Q: The target is a TY-Chap central domain-containing protein from Bacteroidales.

Target sequence: MMTTKEIITKVVEKMGYRPEVDDDGDIYFWYQMKAIYVLTNGDDNFISIMHPQFYEIEEGQEALVLTVCNKMTRELKTVKVFLDKTFTSVSGTCELYFTDEDMLEKTLERALEVFGVLRTLFRLKMKEMEKE

Starting nanobody: QVQLQESGGGLVQAGGSLRLSCAASGQLSDVLLMGWFRQAPGKEREFVALILRKGIFQYYADSVQGRFTISRDNAETTVYLQMNSLKPEDTAVYYCAAEGHEESPDDDDFDYWGQGTQVTVSS

Computed backbone of the complex, before any changes:
Amino acid sequence: MMTTKEIITKVVEKMGYRPEVDDDGDIYFWYQMKAIYVLTNGDDNFISIMHPQFYEIEEGQEALVLTVCNKMTRELKTVKVFLDKTFTSVSGTCELYFTDEDMLEKTLERALEVFGVLRTLFRLKMKEMEKE
Amino acid sequence: QVQLQESGGGLVQAGGSLRLSCAASGQLSDVLLMGWFRQAPGKEREFVALILRKGIFQYYADSVQGRFTISRDNAETTVYLQMNSLKPEDTAVYYCAAEGHEESPDDDDFDYWGQGTQVTVSS
Repeated sequence: MMTTKEIITKVVEKMGYRPEVDDDGDIYFWYQMKAIYVLTNGDDNFISIMHPQFYEIEEGQEALVLTVCNKMTRELKTVKVFLDKTFTSVSGTCELYFTDEDMLEKTLERALEVFGVLRTLFRLKMKEMEKE
Repeated sequence: QVQLQESGGGLVQAGGSLRLSCAASGQLSDVLLMGWFRQAPGKEREFVALILRKGIFQYYADSVQGRFTISRDNAETTVYLQMNSLKPEDTAVYYCAAEGHEESPDDDDFDYWGQGTQVTVSS
């Protein structure tokens, strides 16, 4: 019986990526020159993938950033965006409990497309909201 | 190096439709996404729509959601903007733009731009 991390590693490799393990035991891989982190919480068949700190928050922008995060999370499929605990940057994540490898692969494929454009989308939405 | 050329602009009555095309050439393997921006006289250029060059992700500005549709051809070299239910406020020069895989942290402008095509919507 494969562990959750072994299942995730197998799927990510099948998709054509090269997952690695950092010093803390977290799995990560490169997608379009972005480090994507794979986090687990000890639950069977749970995955969180994260594109950390893709947007740095400038002083005075916090209310606007929160509004854009809320709007983007409402609009985007599979991916949510949020401020980190220190309120200094925005991160994106996709979290799910998966039933099988096919479900995981298809969901990751869609989530990675969004991760690839998160910073661009965030900047475009910030500019749009500043005009309002 | 990528070159973009727009076509399909013109004069149309309010409520009408128009289809813009953007032909891309050059090193297309460097392109992550393509999109449309527009600039009305005396206003800043504003985002309209974008599409991944490969994949299914698309995104629209609030002002055009439900009226405009971005798409691409099967060869992934031409991007289209189908504009329906046009309004006088849609009058602008429409620009095709493309962004590569490598994003600069200091600059969020798109990397490549076309020359623009005029769209005029009469009341």

A: All structures and outcomes here are computed predictions, so experiments might show something different.

Q: With each chain numbered sequentially, the first step edits the binder with L50T, S104T and D108S. Gain, loss, or wash?

A: A predicted loss, so the starting design remains the incumbent. In CDR2, the shorter threonine hardly reaches target L121, which leucine rested against. In CDR3, position 104 loses a backbone hydrogen bond to target R119, and 108 loses a salt bridge to target R123. Any of these could contribute.

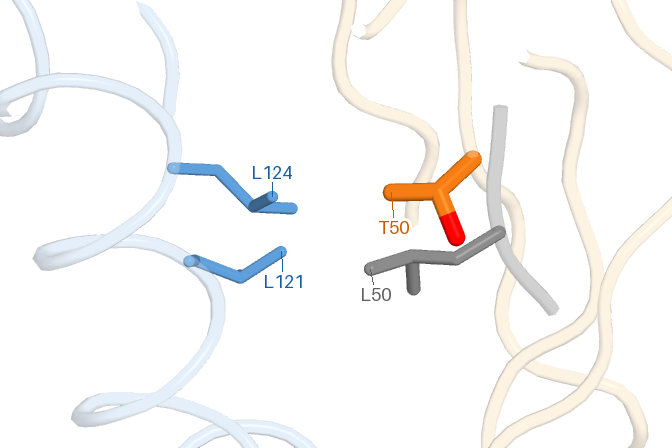
L50T beside target L121 and L124, with the old side chain gray, the new one orange and target residues blue. These views use one predicted model apiece and draw its polar contacts as dashes; only those that persist from model to model count as bonds in the text.

Q: Do L32R, R53W and G55I hold the target more firmly than the incumbent does?

A: Yes, more firmly in the prediction, and all three carry forward. In CDR1, arginine turns glancing contacts into hydrogen bonds with target Q32 and the G116 backbone, and lies against V117. In CDR2, isoleucine supplies the side chain glycine lacked, meeting target R110 and E113, whose carbon stems can accept nonpolar packing. Position 53 makes no lasting contact either way.

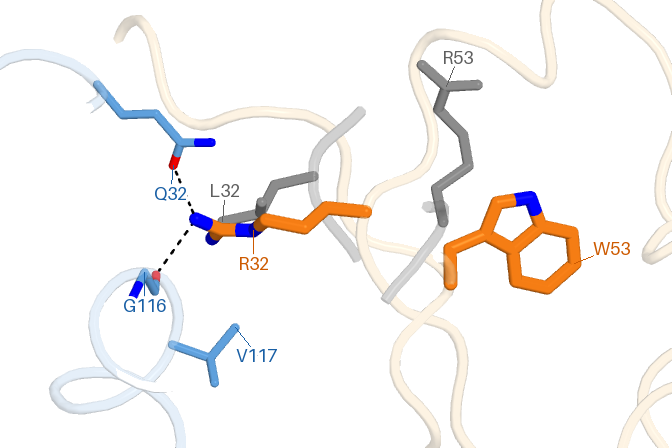
L32R and R53W, with target Q32, G116 and V117.

Q: Are L52I, K54R and E99L bad news for binding?

A: Neither good nor bad, as modelled, so the incumbent stays. In CDR2, I52 reaches target V114 as well as V117, and R54 adds a salt bridge to target E113. In CDR3, L99 settles against target T120. However, binder L50 and F57 both lose target L121, which may offset the gains.

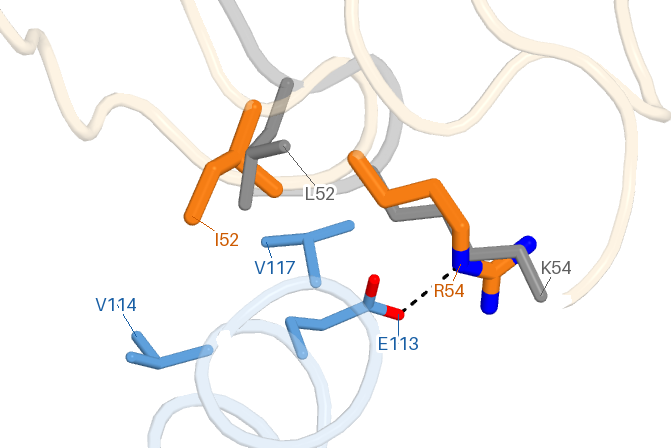
L52I and K54R, with target E113, V114 and V117.

Q: Does the variant with L33I, P105R and D108G lose affinity?

A: No, predicted affinity is preserved, and the incumbent stays. Isoleucine in CDR1 keeps target V117 and adds T120. Binder position 105 remains unengaged and 108 still only grazes target R123, so little changes at the interface.

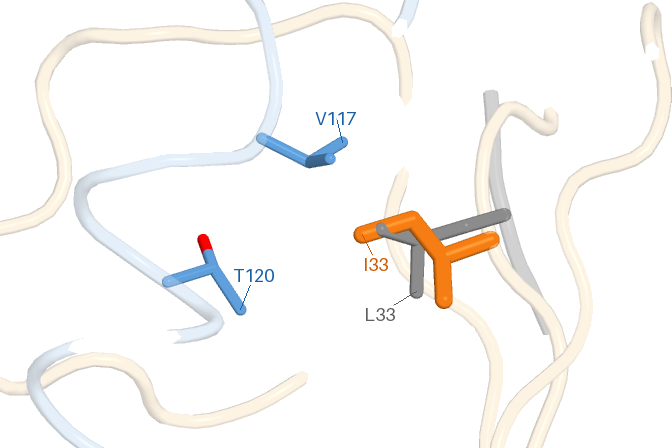
L33I, with target V117 and T120.

Q: Up, down, or flat: binding after L52F, Y59L and D108E?

A: Flat in the prediction, so none is kept. The larger F52 extends from target V117 to V114 and L121, but binder F57 loses those two and L50 loses L121, suggesting that packing is merely redistributed. In CDR2, L59 keeps target L121 while giving up K125 and the hydrogen bond to E75. Binder E108 finds no stable partner.

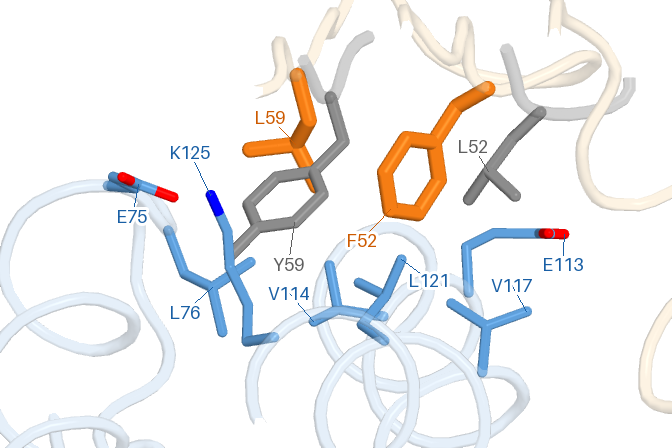
Y59L and L52F, with target E75, V114, V117, L121 and K125.

Q: Would the variant with L52Y, Y59F and F110L be preferred over the incumbent?

A: No, the incumbent is predicted to bind better. Binder F59 keeps the ring contacts but lacks the hydroxyl that bonded to target E75, and L110 in CDR3 largely lets go of target T120. Binder Y52 gains a hydrogen bond to the target's E113 backbone, apparently too little to compensate.

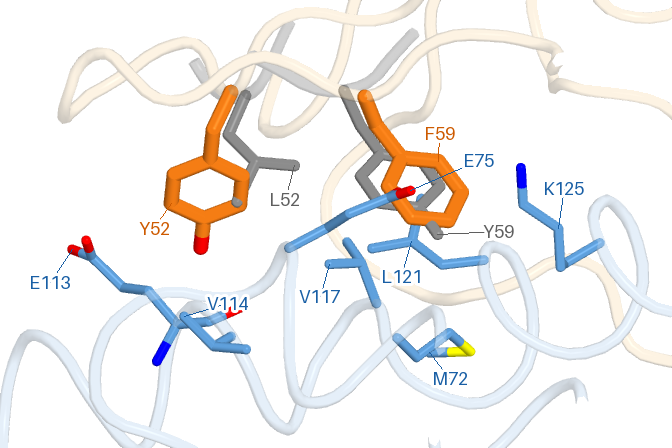
Y59F and L52Y, with target E75, E113, V117 and L121.

Q: Quick check on L52V, I55Y and D108E: gain, loss, or wash?

A: A large predicted loss. The smaller V52 only brushes target V117, and tyrosine at 55 loses isoleucine's hold on target R110 and E113. D108E also appeared in a neutral step, so the weakened CDR2 packing is the likelier cause.

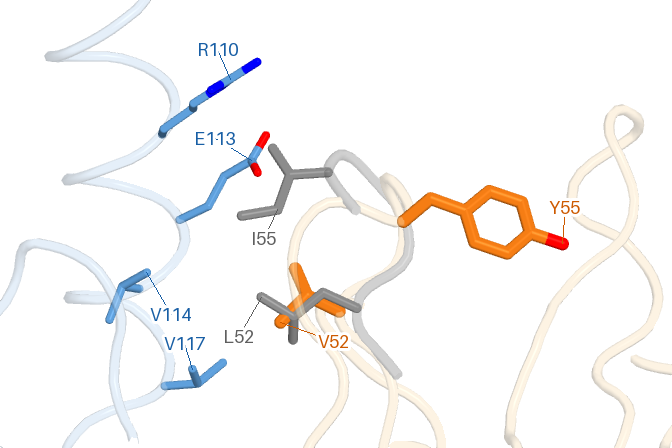
I55Y and L52V, with target R110, E113, V114 and V117.

Q: Do L50Y, I56L and F57Y leave the target more firmly bound?

A: No, far less firmly, as modelled. Binder Y50 still meets target L121, but position 56 loses its backbone hydrogen bond to target R110. Binder Y57 keeps target L76 while losing V114 and L121. Together, these edits may shift how CDR2 sits on this nonpolar patch.

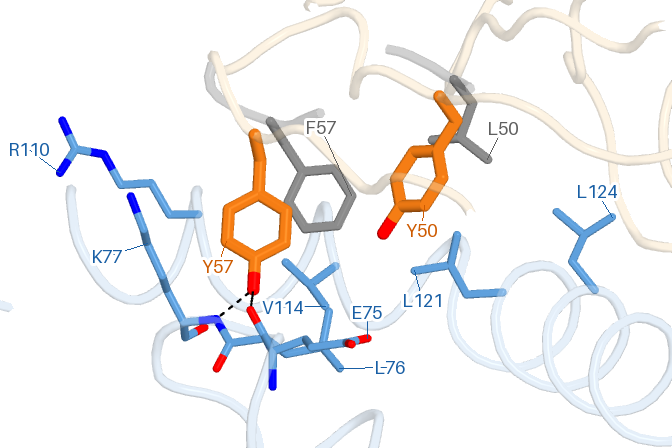
F57Y and L50Y, with target L76, R110, V114 and L121.

Q: Are M34L, L52I and S104L bad news for binding?

A: No, they are predicted good news, and this becomes the incumbent. Isoleucine at 52, branched differently from leucine, adds target E113 and V114 to V117. Binder positions 34 and 104 have no lasting contact before or after. Elsewhere, binder L33 gains target T120, and framework E46 pairs with target K131. L52I was also part of a neutral step, so it cannot take sole credit.

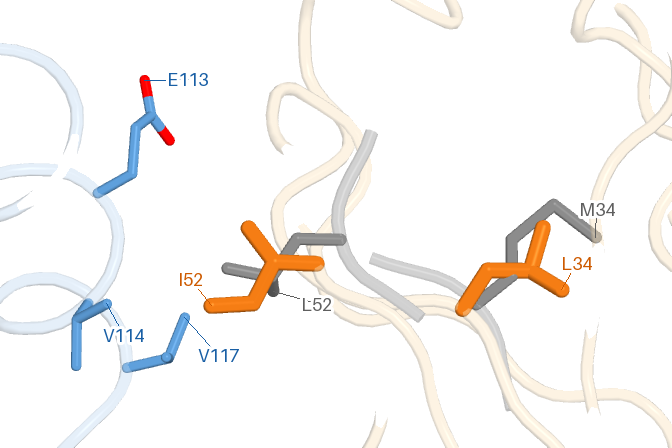
L52I and M34L, with target E113, V114 and V117.

Q: Does the variant with E99L, H101D and D107G lose affinity?

A: No, computed affinity holds, and the incumbent stays. Position 99 trades a hydrogen bond with target T120 for packing, 101 loses a faint touch on target Q32, and 107 loses a backbone hydrogen bond to target R123. These CDR3 contacts seem replaceable or minor.

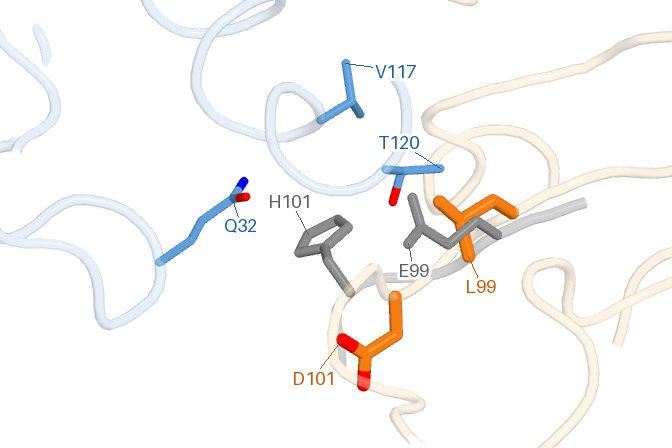
E99L and H101D, with target Q32, V117 and T120.

Q: Up, down, or flat after R32Q, I52Y and Y59W?

A: Sharply down in the prediction. Glutamine loses arginine's hydrogen bond to the target's G116 backbone, and tyrosine at 52 loses target V114. Tryptophan at 59 gains target M72 but loses L121 and the hydrogen bond to E75. Neighboring CDR2 residues also shed contacts, perhaps displaced by the bulkier rings.

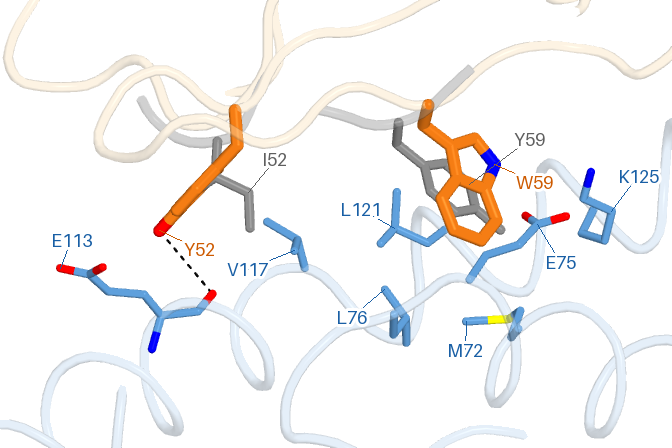
Y59W and I52Y, with target M72, E75, E113, V117 and L121.

Q: Would K54R, F57M and D108G be preferred over the incumbent?

A: Yes, the variant is predicted to bind better and takes over. Arginine adds a salt bridge to target E113, where lysine only packed. Flexible methionine keeps target L76 and V114 and exchanges L121 for K77, while G108 stays peripheral. Binder Y59 now hydrogen bonds to the target's L121 backbone instead of E75. K54R and D108G each appeared in neutral steps, which hints at F57M or the combination without isolating either.

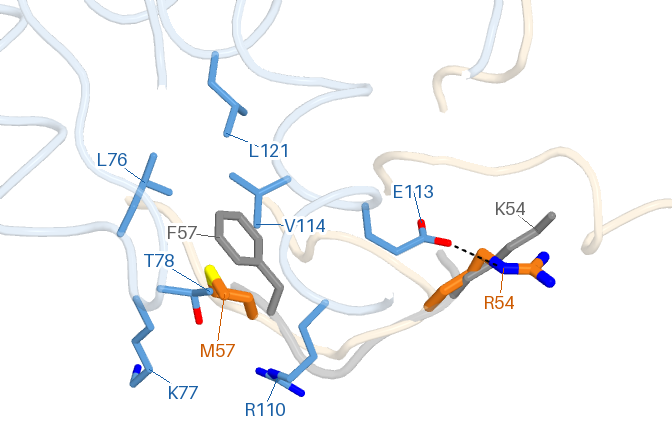
F57M and K54R, with target L76, K77, E113, V114 and L121.

Q: L33M, R54E and Y59L: gain, loss, or wash?

A: A predicted loss. Methionine at 33 keeps the same partners. Glutamate at 54 removes the salt bridge and puts an acid beside target E113. Leucine at 59 loses target M72, E75, K125 and the backbone hydrogen bond. Y59L was tolerated in an earlier combination, so the charge reversal or the changed surroundings may matter.

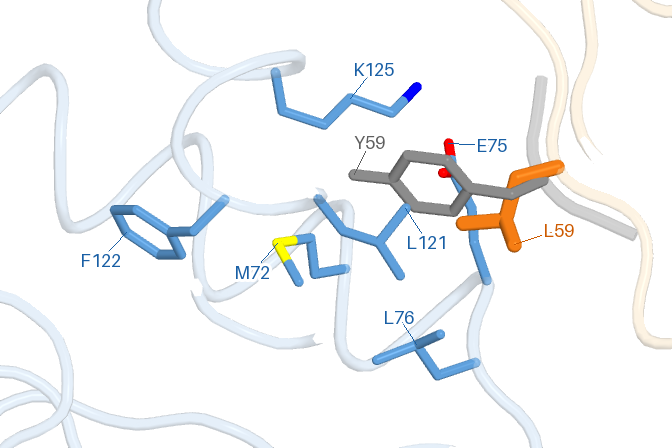
Y59L, with target M72, E75, L76, L121 and K125.

Q: Do M57Q, H101L and D106F hold the target more firmly?

A: No, about as firmly in the prediction, so the incumbent stays. Glutamine gives up target L76 and V114 but hydrogen bonds to the K77 backbone, possibly an even trade. Binder L101 loses the hydrogen bond to target Q32, F106 only skims target R123, and binder E99 gains a hydrogen bond to target T120.

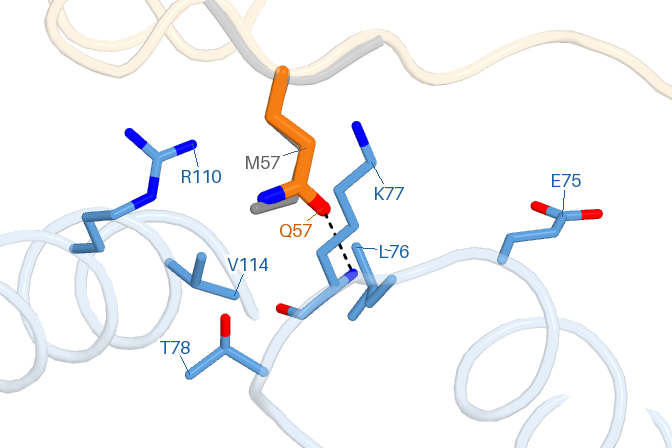
M57Q, with target L76, K77 and V114.

Q: Are I52D, Y59I and D106W bad news for binding?

A: Yes, very bad news, as predicted. No reliable bound arrangement emerges, so new contacts cannot explain it. Plausibly, aspartate is a poor match for target V114 and V117, where isoleucine sat, and I59 cannot replace tyrosine's broad packing and hydrogen bond. Binder D106 had only fringe contacts.

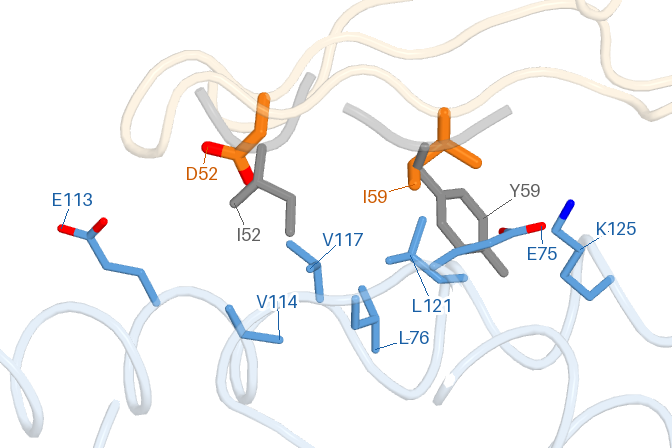
Y59I and I52D, with target E75, V114, V117, L121 and K125.

Q: Does the variant with G100T, H101D and D107G lose affinity?

A: No, modelled affinity is preserved, and the incumbent stays. Position 100 engages nothing either way, D101 loses the hydrogen bond and packing with target Q32, and G107 mostly releases target R123. This stretch of CDR3 again looks tolerant.

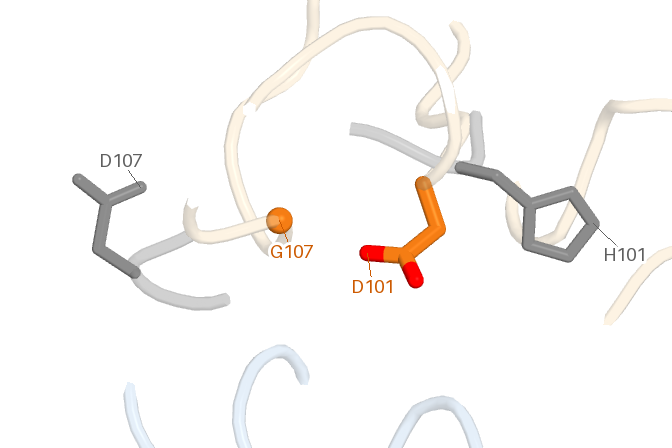
D107G and H101D, with the old binder laid onto the new pose and no target residue near enough to draw.

Q: Up, down, or flat after R32N, Y59E and D106S?

A: Far down in the prediction. The shorter asparagine keeps target Q32 and V117 but misses the G116 backbone. Glutamate at 59 forms a salt bridge with target K125, yet sits near the like-charged E75 and loses all of tyrosine's packing, probably a poor exchange. Serine at 106 gives up only faint contacts.

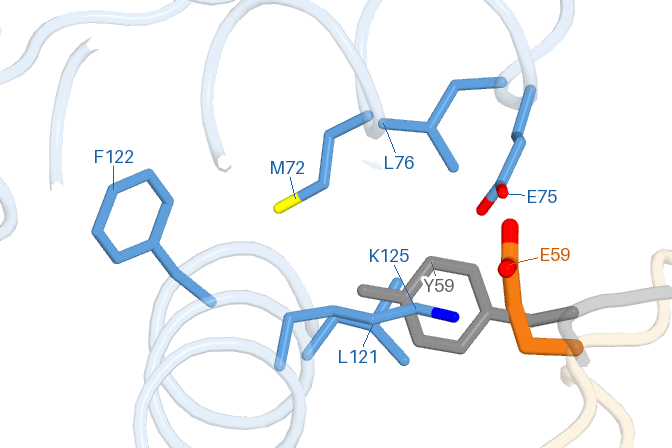
Y59E, with target M72, E75, L76, L121 and K125.

Q: Which design comes out best overall?

A: The incumbent carrying L32R, M34L, L52I, R53W, K54R, G55I, F57M, S104L and D108G. It is predicted to bind far better than the start, with a confidently modelled interface.

Its sequence: QVQLQESGGGLVQAGGSLRLSCAASGQLSDVRLLGWFRQAPGKEREFVALIIWRIIMQYYADSVQGRFTISRDNAETTVYLQMNSLKPEDTAVYYCAAEGHEELPDDGDFDYWGQGTQVTVSS

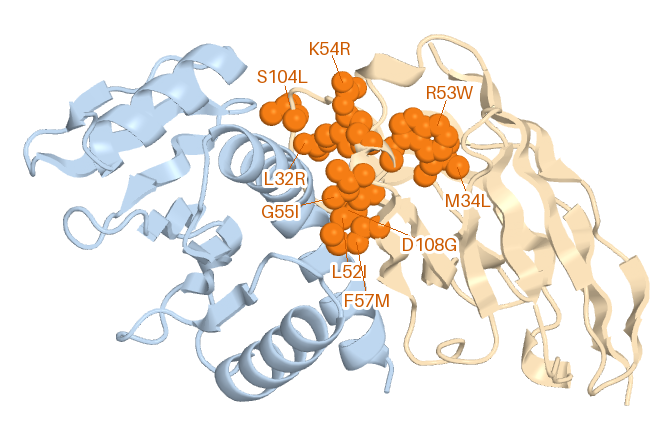
The final complex, with the target pale blue, the binder pale orange and side chains that differ from the start as orange spheres.

Q: What does this target want from a binder?

A: The predictions favor nonpolar coverage of target L76, V114, V117 and L121, with polar contacts around it. Because edits came in groups, each preference is an inference.

In CDR1, they favor arginine at 32, long enough to reach the target's G116 backbone, and an aliphatic residue at 33. In CDR2, they favor isoleucine at 52 and 55, a positive residue at 54 facing target E113, and methionine or glutamine at 57. Tyrosine at 59 offers both broad packing and a hydrogen bond, and no step replacing it improves on the incumbent. In the framework, F37 and F47 cover target L124 and D62 pairs with target K71 and K125, though no edit tests them.

The predictions disfavor combinations with valine, tyrosine or aspartate at binder position 52, tyrosine at 55 or at 50 and 57, acids at 54 or 59, or shorter amides at 32. Much of CDR3 appears to tolerate change, so CDR1 and CDR2 are the contacts to preserve first.